# Side-chain changes in a minibinder against a RimJ/RimL N-acetyltransferase

The target was a protein N-acetyltransferase of the RimJ/RimL family, from the FCB group.

Target sequence: MIVKIRPLQEQDAYTSVKWRNDPEVFKYTGNTYKNEILLETELAWINRVIKNENEYRCAILADGVYVGNIYLTDITNESAEYHIFIGNKDYWGKGVAKQASLQILQYAFQKLKLKLVHLRVNRKNDSAIHLYKKIGFVEDSIDGDWILMLKKQVAQ

Starting binder sequence: MTEMERLMKEVEENLTDEEKVRDLVRRMKKLSISALDALQDIFERHGDEMPEDLQVFFMDLLGI

Predicted structure:
């Protein structure tokens, strides 16, 4: 399986809105089903975030199929916050997230020359925590229900 | 009342004012990384009262 990342595009909303409305994808955010998210709302969100100079937002492609999103946010000259989700459930547990993560971390450390990438993950999300440890993130602290994990630039 | 508690209350009082809520959330995050617990609680209790743009903003913020 060939995994690649590319900048998020406006037309990605046609797929990502389905994930936005999938409760299994959002089970750790407290989402409600009363207000289904419309395509026009997702389009507006994508157009807003791709213009944000403090962020780098990508689509994840697996064999050319758009399957998830991966982001760097709160980018400074030294650090950024990492986010990922695989919205297409058929691609869960297949190494897609790991491959996408290695590509965005390479961008973070080599192109943006960051020293540190961090993430926050809900402590109940065991599968995500295990993934992040395999990618080389290390638990730093717990703040309420959220674990802060860090990855520093590795010289190799 | 702490500044965090004040900002939380202001978010809860202005759930339909998208620009104000976005600014308040940005300010809360600058005060403390523990703001995520407060924001998750607000979203859980009031998310369906927000405009859809803010619902997506919170979903994105909380790691979806």
């Amino acid at each position: 399986m060939i995994v690649k990342i590319r900048p998020l595009q406006e037309q990605d909303a046609y797929t990502s809105v389905k994930w936005r409305n999938d409760p299994e994808v959002f089970k750790y955010t407290g989402n409600t089903y009363k207000n289904e998210i419309l395509l026009e709302t997702e389009l507006a969100w994508i157009n807003r975030v791709i213009k944000n100079e403090n962020e780098y937002r990508c689509a994840i492609l697996a064999d050319g199929v758009y399957v998830g999103n991966i982001y760097l946010t709160d980018i400074t000259n030294e650090s950024a916050e990492y986010h990922i989700f695989i919205g297409n459930k058929d691609y869960w547990g297949k190494g897609v997230a790991k491959q996408a993560s290695l590509q965005i971390l390479q961008y973070a450390f080599q192109k943006l020359k960051l020293k540190l990438v961090h993430l926050r993950v809900n402590r109940k999300n065991d599968s995500a925590i295990h993934l992040y440890k395999k990618i080389g993130f290390v638990e730093d602290s717990i703040d309420g229900d959220w674990i802060l994990m860090l990855k520093k630039q590795v010289a190799q | 009342m702490t500044e965090m508690e004040r900002l939380m209350k202001e978010v809860e009082e202005n759930l339909t004012d998208e620009e104000k809520v976005r600014d308040l959330v940005r300010r809360m995050k600058k005060l403390s990384i523990s703001a995520l617990d407060a924001l998750q609680d607000i979203f859980e209790r009031h998310g369906d009262e927000m405009p859809e743009d803010l619902q997506v903003f919170f979903m994105d913020l909380l790691g979806i």

All structures and shifts in binding came from a prediction model's assessment of each interface, and none was measured.

## 1. Asp60Leu

Asp60Leu, in helix 4 of the binder, made predicted binding far weaker than in the starting design, which served as the first reference. The aspartate had formed a salt bridge with the target's Arg57 and rested against its Trp45. The mutant could not be placed reliably on the target, so there were no new contacts to interpret. Leucine cannot pair with arginine, which probably contributed to the loss, and Asp60 was retained.

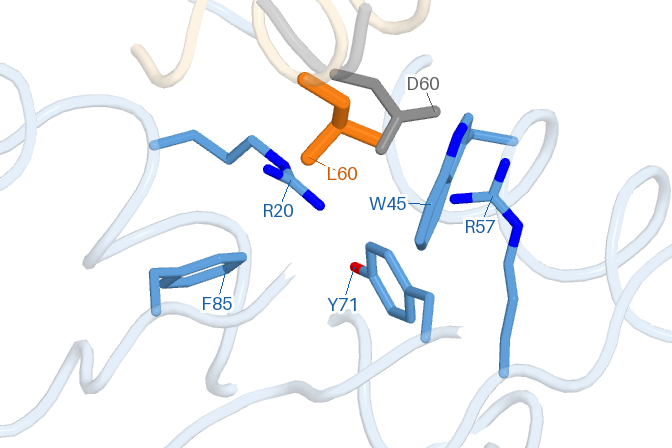
Asp60Leu, with the old side chain in gray, the new one in orange, and target residues Arg20, Trp45, Arg57, Tyr71 and Phe85 in blue. Dashes in these pictures mark polar contacts in a single prediction; only those that persist from model to model count as bonds in the text.

## 2. Glu52Met and Gln55Leu

Together, Glu52Met and Gln55Leu in helix 4 left computed binding about where it was. Met52 still lay against the target's Ile37, Leu38 and Thr41, but lacked the glutamate's hydrogen bonds to Thr41 and the Leu38 backbone. Leu55 stayed beside target Ile37 while exchanging Asn35 for Tyr33, and binder Val56 picked up target Thr41. Nonpolar contact may have offset the missing hydrogen bonds. Neither change was kept.

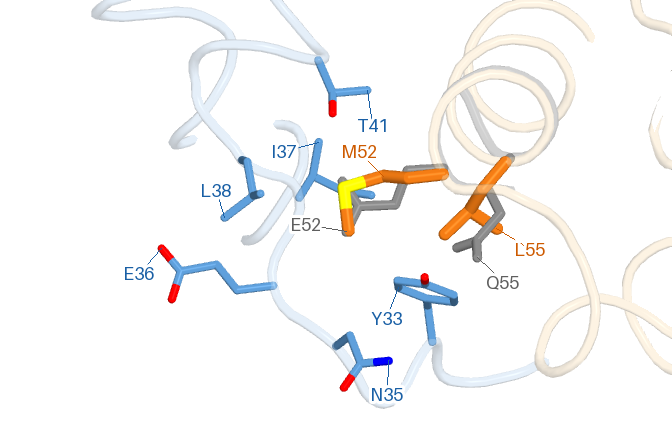
Glu52Met and Gln55Leu with target residues Tyr33, Asn35, Glu36, Ile37, Leu38 and Thr41.

## 3. Val56His

The predicted effect of Val56His, also in helix 4, was negative. Valine had nestled among the target's Arg20, Ile37 and Trp45. Histidine hydrogen-bonded to target Arg20 and Glu42 and reached Thr41, but lost Ile37, while binder Arg22 stopped leaning on target Arg48. The site seemed to suit a compact nonpolar group better than a larger polar ring, even one that found partners. Valine stayed.

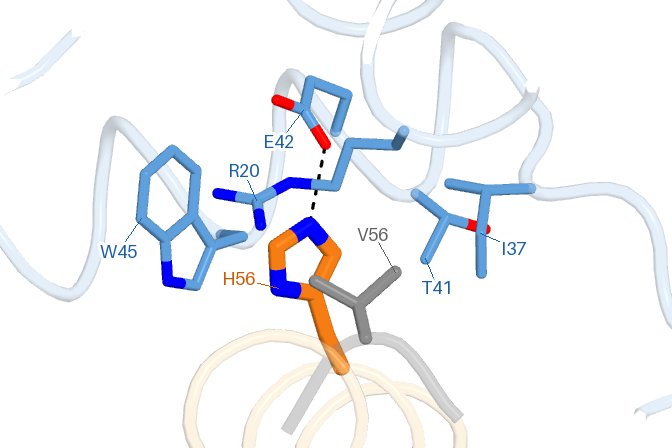
Val56His among the target's Arg20, Ile37, Thr41, Glu42 and Trp45.

## 4. Lys29Tyr and Val56Ala

Pairing Lys29Tyr in helix 2 with Val56Ala in helix 4 brought a large predicted loss. In the reference, Lys29 made a salt bridge with target Asp74, and Val56 sat against target Arg20, Ile37 and Trp45. No trustworthy arrangement of the mutant complex emerged. Removing the charge, shrinking the nonpolar side chain, or both could have been responsible, and the pair was dropped.

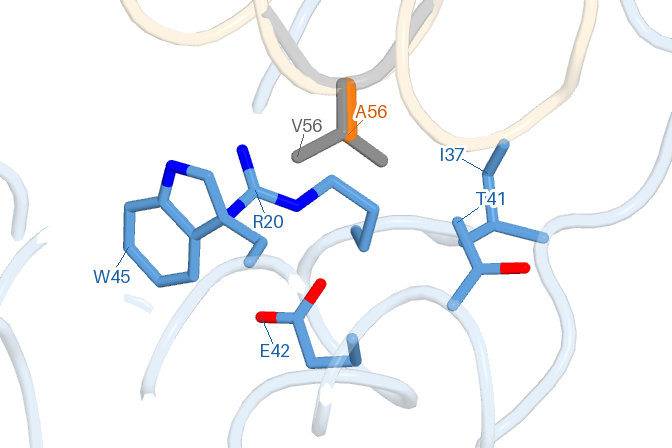
Val56Ala, with the mutant laid onto the reference pose, beside target Arg20, Ile37, Thr41, Glu42 and Trp45.

## 5. Glu19Gln

Glu19Gln, in helix 2, made no appreciable difference to predicted binding. Neither side chain held a persistent contact with the target, so removing the charge apparently disturbed little. Elsewhere, binder Ile64 gained a contact with target Thr29. The starting design remained the reference.

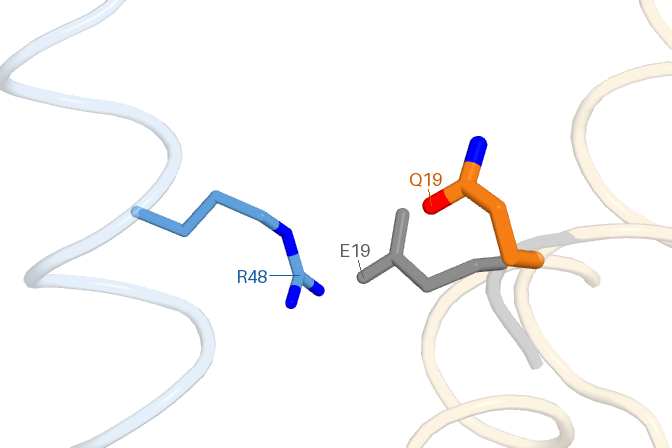
Glu19Gln shown with the target's Arg48.

## 6. Ser34Asn

The helix 3 mutant Ser34Asn was expected to bind about as well as the reference. Asparagine leaned on target Asp143 just as serine had, suggesting room for either small polar residue. Binder Ser32 gained a hydrogen bond to that aspartate, and binder Phe43 and Asp48 met target Tyr33, without a net predicted benefit. The change was left out.

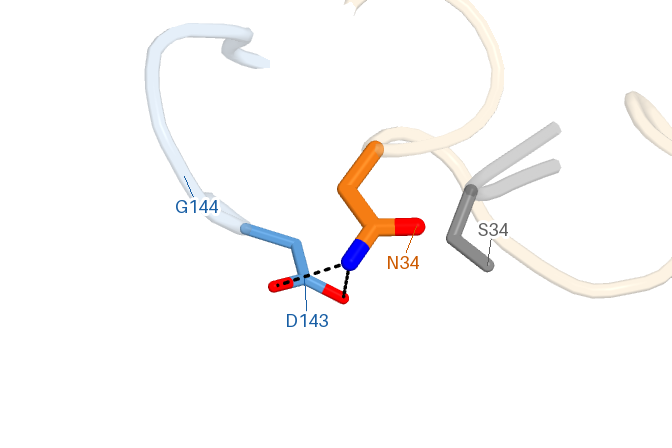
Ser34Asn next to target Asp143 and Gly144.

## 7. Asp60Thr

With Asp60Thr in helix 4, computed binding went down. Threonine preserved the contact with target Trp45 and hydrogen-bonded to target Arg20, but the salt bridge to Arg57 was gone. Binder Lys29 and Ser32 gained contacts with target Arg120 and Asp143, respectively, while binder Arg22 no longer rested on target Arg48. Taken with the leucine mutant, this suggested that position 60 needed a negative charge and that polarity alone was insufficient. The reference stood.

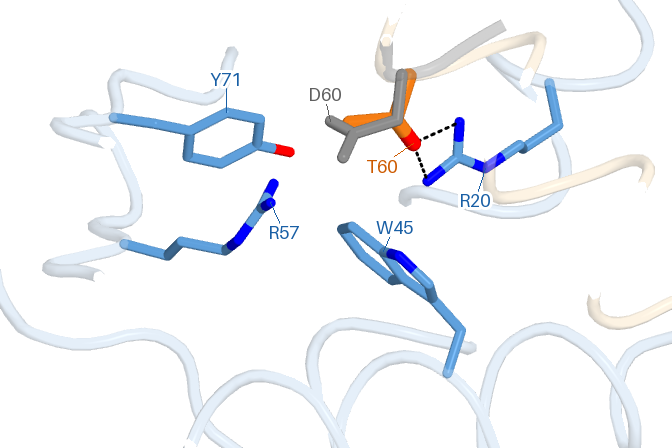
Asp60Thr with the target's Arg20, Trp45, Arg57 and Tyr71.

## 8. Ile33His

Ile33His, in helix 3, had a neutral predicted effect. Isoleucine had lain across the target's Arg120, Asp143 and Leu148. Histidine held on to Leu148 and replaced the remaining packing with a hydrogen bond to Arg120. This looked like an even trade, and Ile33 was retained.

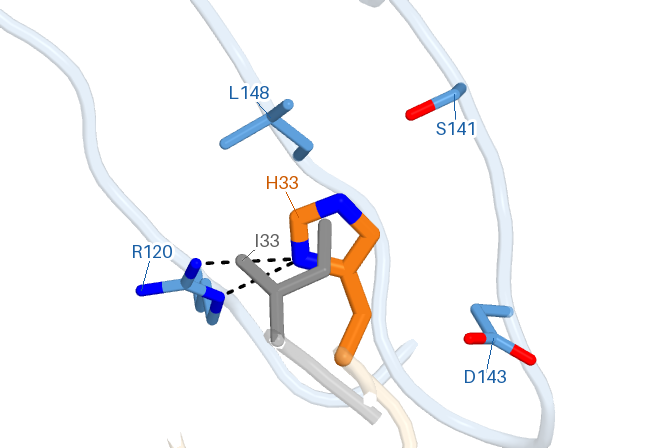
Ile33His beside target Arg120, Ser141, Asp143 and Leu148.

## 9. Arg22Glu and Asp60Gly

The mutant carrying Arg22Glu in helix 2 and Asp60Gly in helix 4 was expected to be a weaker binder. Glu22 formed a salt bridge with target Arg48, where arginine had brought like charges together. Gly60, however, gave up the contacts with target Arg57 and Trp45 and only grazed His83. The earlier changes at position 60 made glycine the likelier cause, though this mutant could not separate the two. Both were discarded.

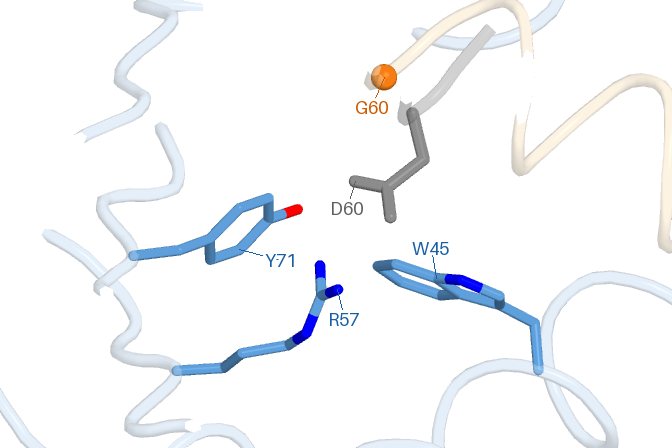
Asp60Gly with target residues Trp45, Arg57 and Tyr71.

## 10. Glu52Gln

Glu52Gln, in helix 4, produced a predicted gain. Glutamine kept the hydrogen bonds to the target's Thr41 and Leu38 backbone and added one to the backbone of its Glu36. An amide can donate a hydrogen bond as well as accept one, which a charged carboxylate cannot, and that plausibly suited this loop's exposed backbone. Farther away, binder Glu19 formed a salt bridge with target Arg48. This mutant became the reference.

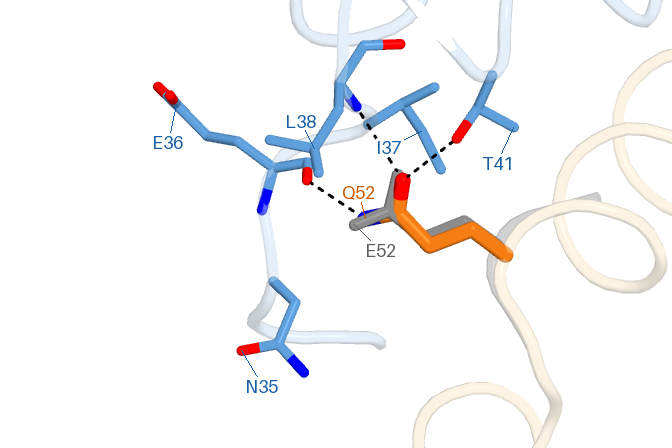
Glu52Gln alongside the target's Asn35, Glu36, Ile37, Leu38 and Thr41.

## 11. Glu44Ala and Asp53Glu

With Glu44Ala in helix 3 and Asp53Glu in helix 4, computed binding went up. Glu44 had rested on target Gly30, whereas alanine only brushed Gly30 and Asn31. Residue 53 scarcely reached target Thr41 in either form. These marginal contacts did not explain the result, although a new backbone hydrogen bond from binder Ile33 to target Arg120 may have helped. Neither change could be credited alone, and both joined Gln52 in the new reference.

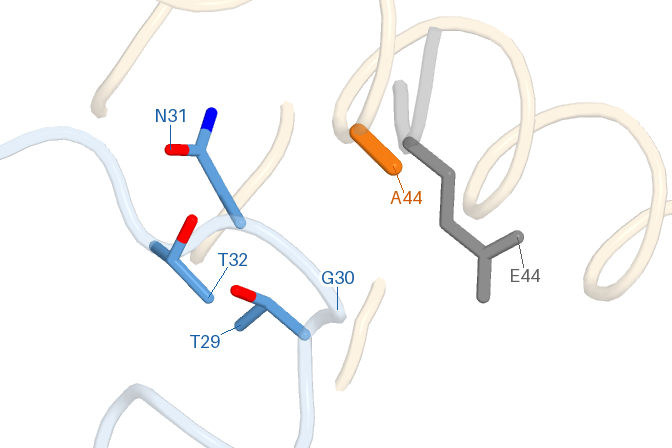
Glu44Ala near target Thr29, Gly30, Asn31 and Thr32.

## 12. Ser32Leu

Ser32Leu, in the loop between helices 2 and 3, had a strongly negative predicted effect. Serine had hydrogen-bonded to target Asp143 and, through its backbone, to target Arg120. Leucine made only glancing contact with Asp143. The disruption spread to binder Lys29 and Ile33, which lost their backbone hydrogen bonds to Arg120, and Ile33 also lost its packing there.

New contacts from binder Asp37 to the target's Asp145 backbone and from binder Ala44 to target Gly30 did not compensate. The small hydroxyl side chain probably helped hold the loop where its backbone could engage Arg120, so the cost reached beyond a single residue. Serine was retained.

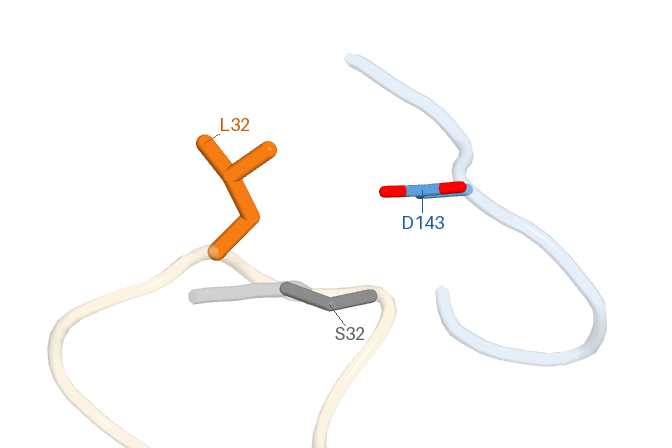
Ser32Leu with the target's Asp143.

## 13. Lys29Tyr

Made alone, Lys29Tyr in helix 2 gave stronger predicted binding. Tyrosine surrendered the salt bridge to target Asp74 but hydrogen-bonded to target Glu81 and lay against both Glu81 and Arg120, with the backbone hydrogen bond to Arg120 intact. Binder Asp60 gained a hydrogen bond to target Trp45, while binder Ser32 lost its bond to target Asp143, which was therefore apparently dispensable.

A ring with a polar tip seemed to serve this strand surface better than a flexible charge. The result also pointed toward Val56Ala as the problem in mutant 4, although the background had since changed. Tyr29 was carried into the reference.

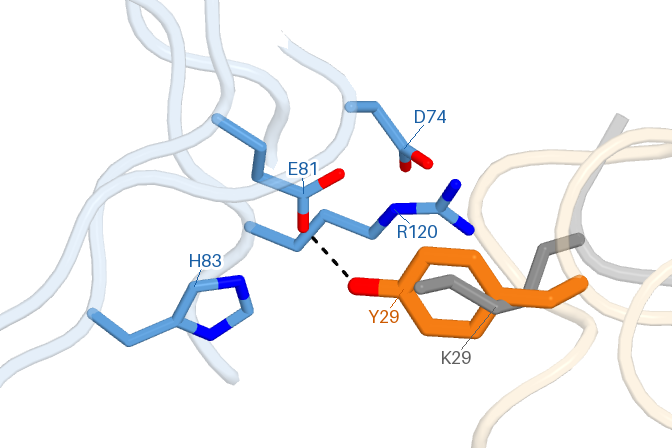
Lys29Tyr among target Asp74, Glu81, His83 and Arg120.

## 14. Glu19Arg

Reversing a helix 2 charge with Glu19Arg left predicted binding essentially unchanged. The salt bridge to target Arg48 disappeared and the new arginine found no lasting partner, while binder Ile33 gained a contact with target Ile142. That bridge seemed to contribute little, which also made it a less likely source of the predicted gain in mutant 10. The reference kept Glu19.

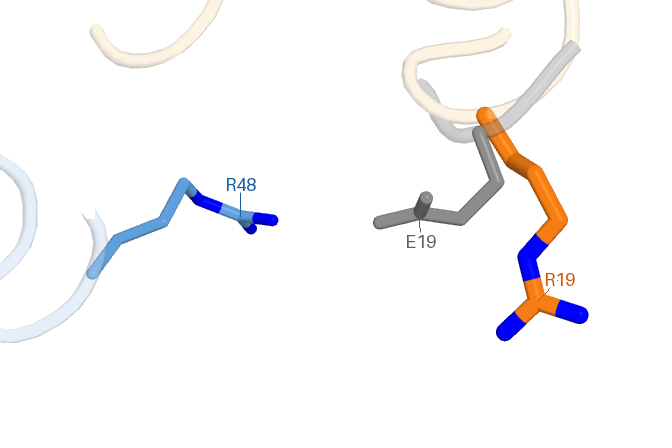
Glu19Arg together with target Arg48.

## 15. Gln52Phe

Gln52Phe, in helix 4, led to a predicted loss. The ring touched the target's Asn35 and Thr41, but it left Ile37 and could not reproduce glutamine's hydrogen bonds to Thr41 and the backbones of Glu36 and Leu38. Since methionine had been tolerated in place of glutamate in a double mutant, the fairest reading was that the amide offered an advantage here, without nonpolar residues being excluded altogether. Gln52 stayed.

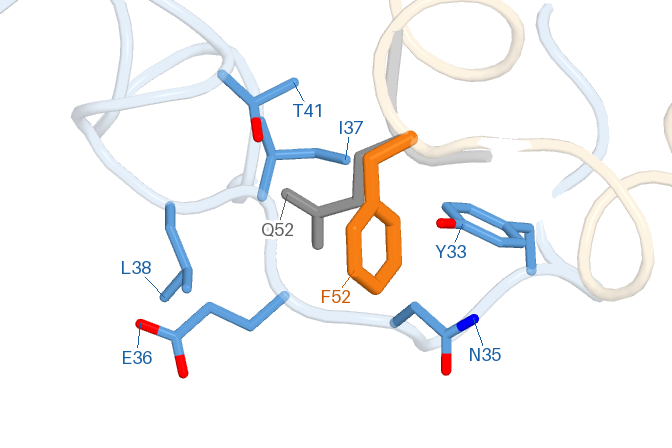
Gln52Phe with the target's Tyr33, Asn35, Glu36, Ile37, Leu38 and Thr41.

## 16. Arg22Glu

With Arg22Glu alone in helix 2, computed binding held about level. A salt bridge to target Arg48 replaced the close approach of like charges. However, binder Glu19 lost its own bridge to Arg48, binder Arg26 now sat near that positive charge, and binder Asp60 lost its hydrogen bond to target Trp45. The charges seemed merely to have swapped partners, which fitted Asp60Gly being the costly change in mutant 9. Arg22Glu was not adopted.

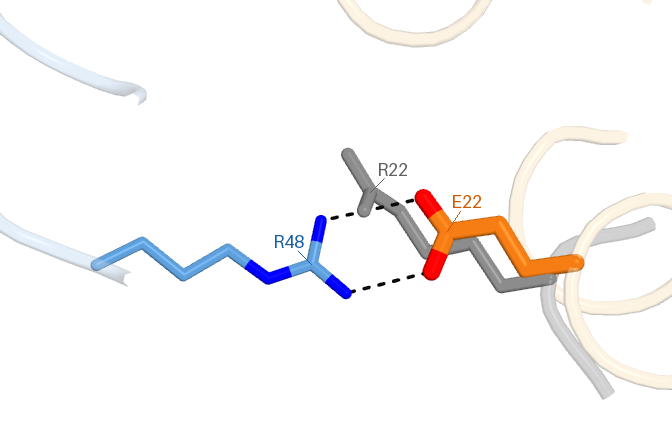
Arg22Glu beside the target's Arg48.

## The best design and what the target favored

The best design was mutant 13, which carried Lys29Tyr, Glu44Ala, Glu52Gln and Asp53Glu. Its interface was modelled with confidence, and its predicted binding was far stronger than that of the starting design.

Final binder sequence: MTEMERLMKEVEENLTDEEKVRDLVRRMYKLSISALDALQDIFARHGDEMPQELQVFFMDLLGI

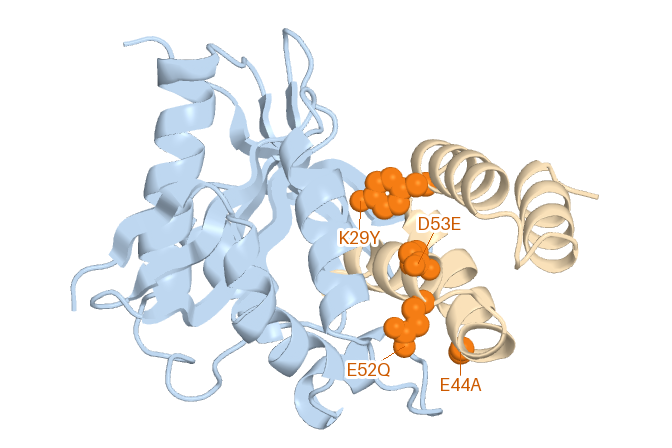
The whole final complex, with the target in pale blue, the binder in pale orange and the side chains that differ from the start as orange spheres.

Along binder helix 4, the predictions favored an aspartate at position 60 for target Arg57 and Trp45, a compact nonpolar valine at 56 against target Arg20, Ile37 and Trp45, and a glutamine at 52 to hydrogen-bond with the target backbone at Glu36 and Leu38. Around target Arg120, they favored a tyrosine at binder position 29, which also reached target Glu81, and a small serine at 32, with the neighboring binder backbone engaging the arginine. Binder Leu36, Gln40, Phe43, Met59, Leu62 and Ile64 supplied further packing, but they were never varied, so their preferences remained untested.

The predictions were tolerant of histidine at binder position 33, asparagine at 34, and charge reversals at 19 and 22 near target Arg48. They argued against removing the carboxylate at 60, putting a bulky nonpolar residue at 32, or replacing the amide at 52 with phenylalanine. At 56 they disfavored a larger polar ring, and probably a side chain as small as alanine.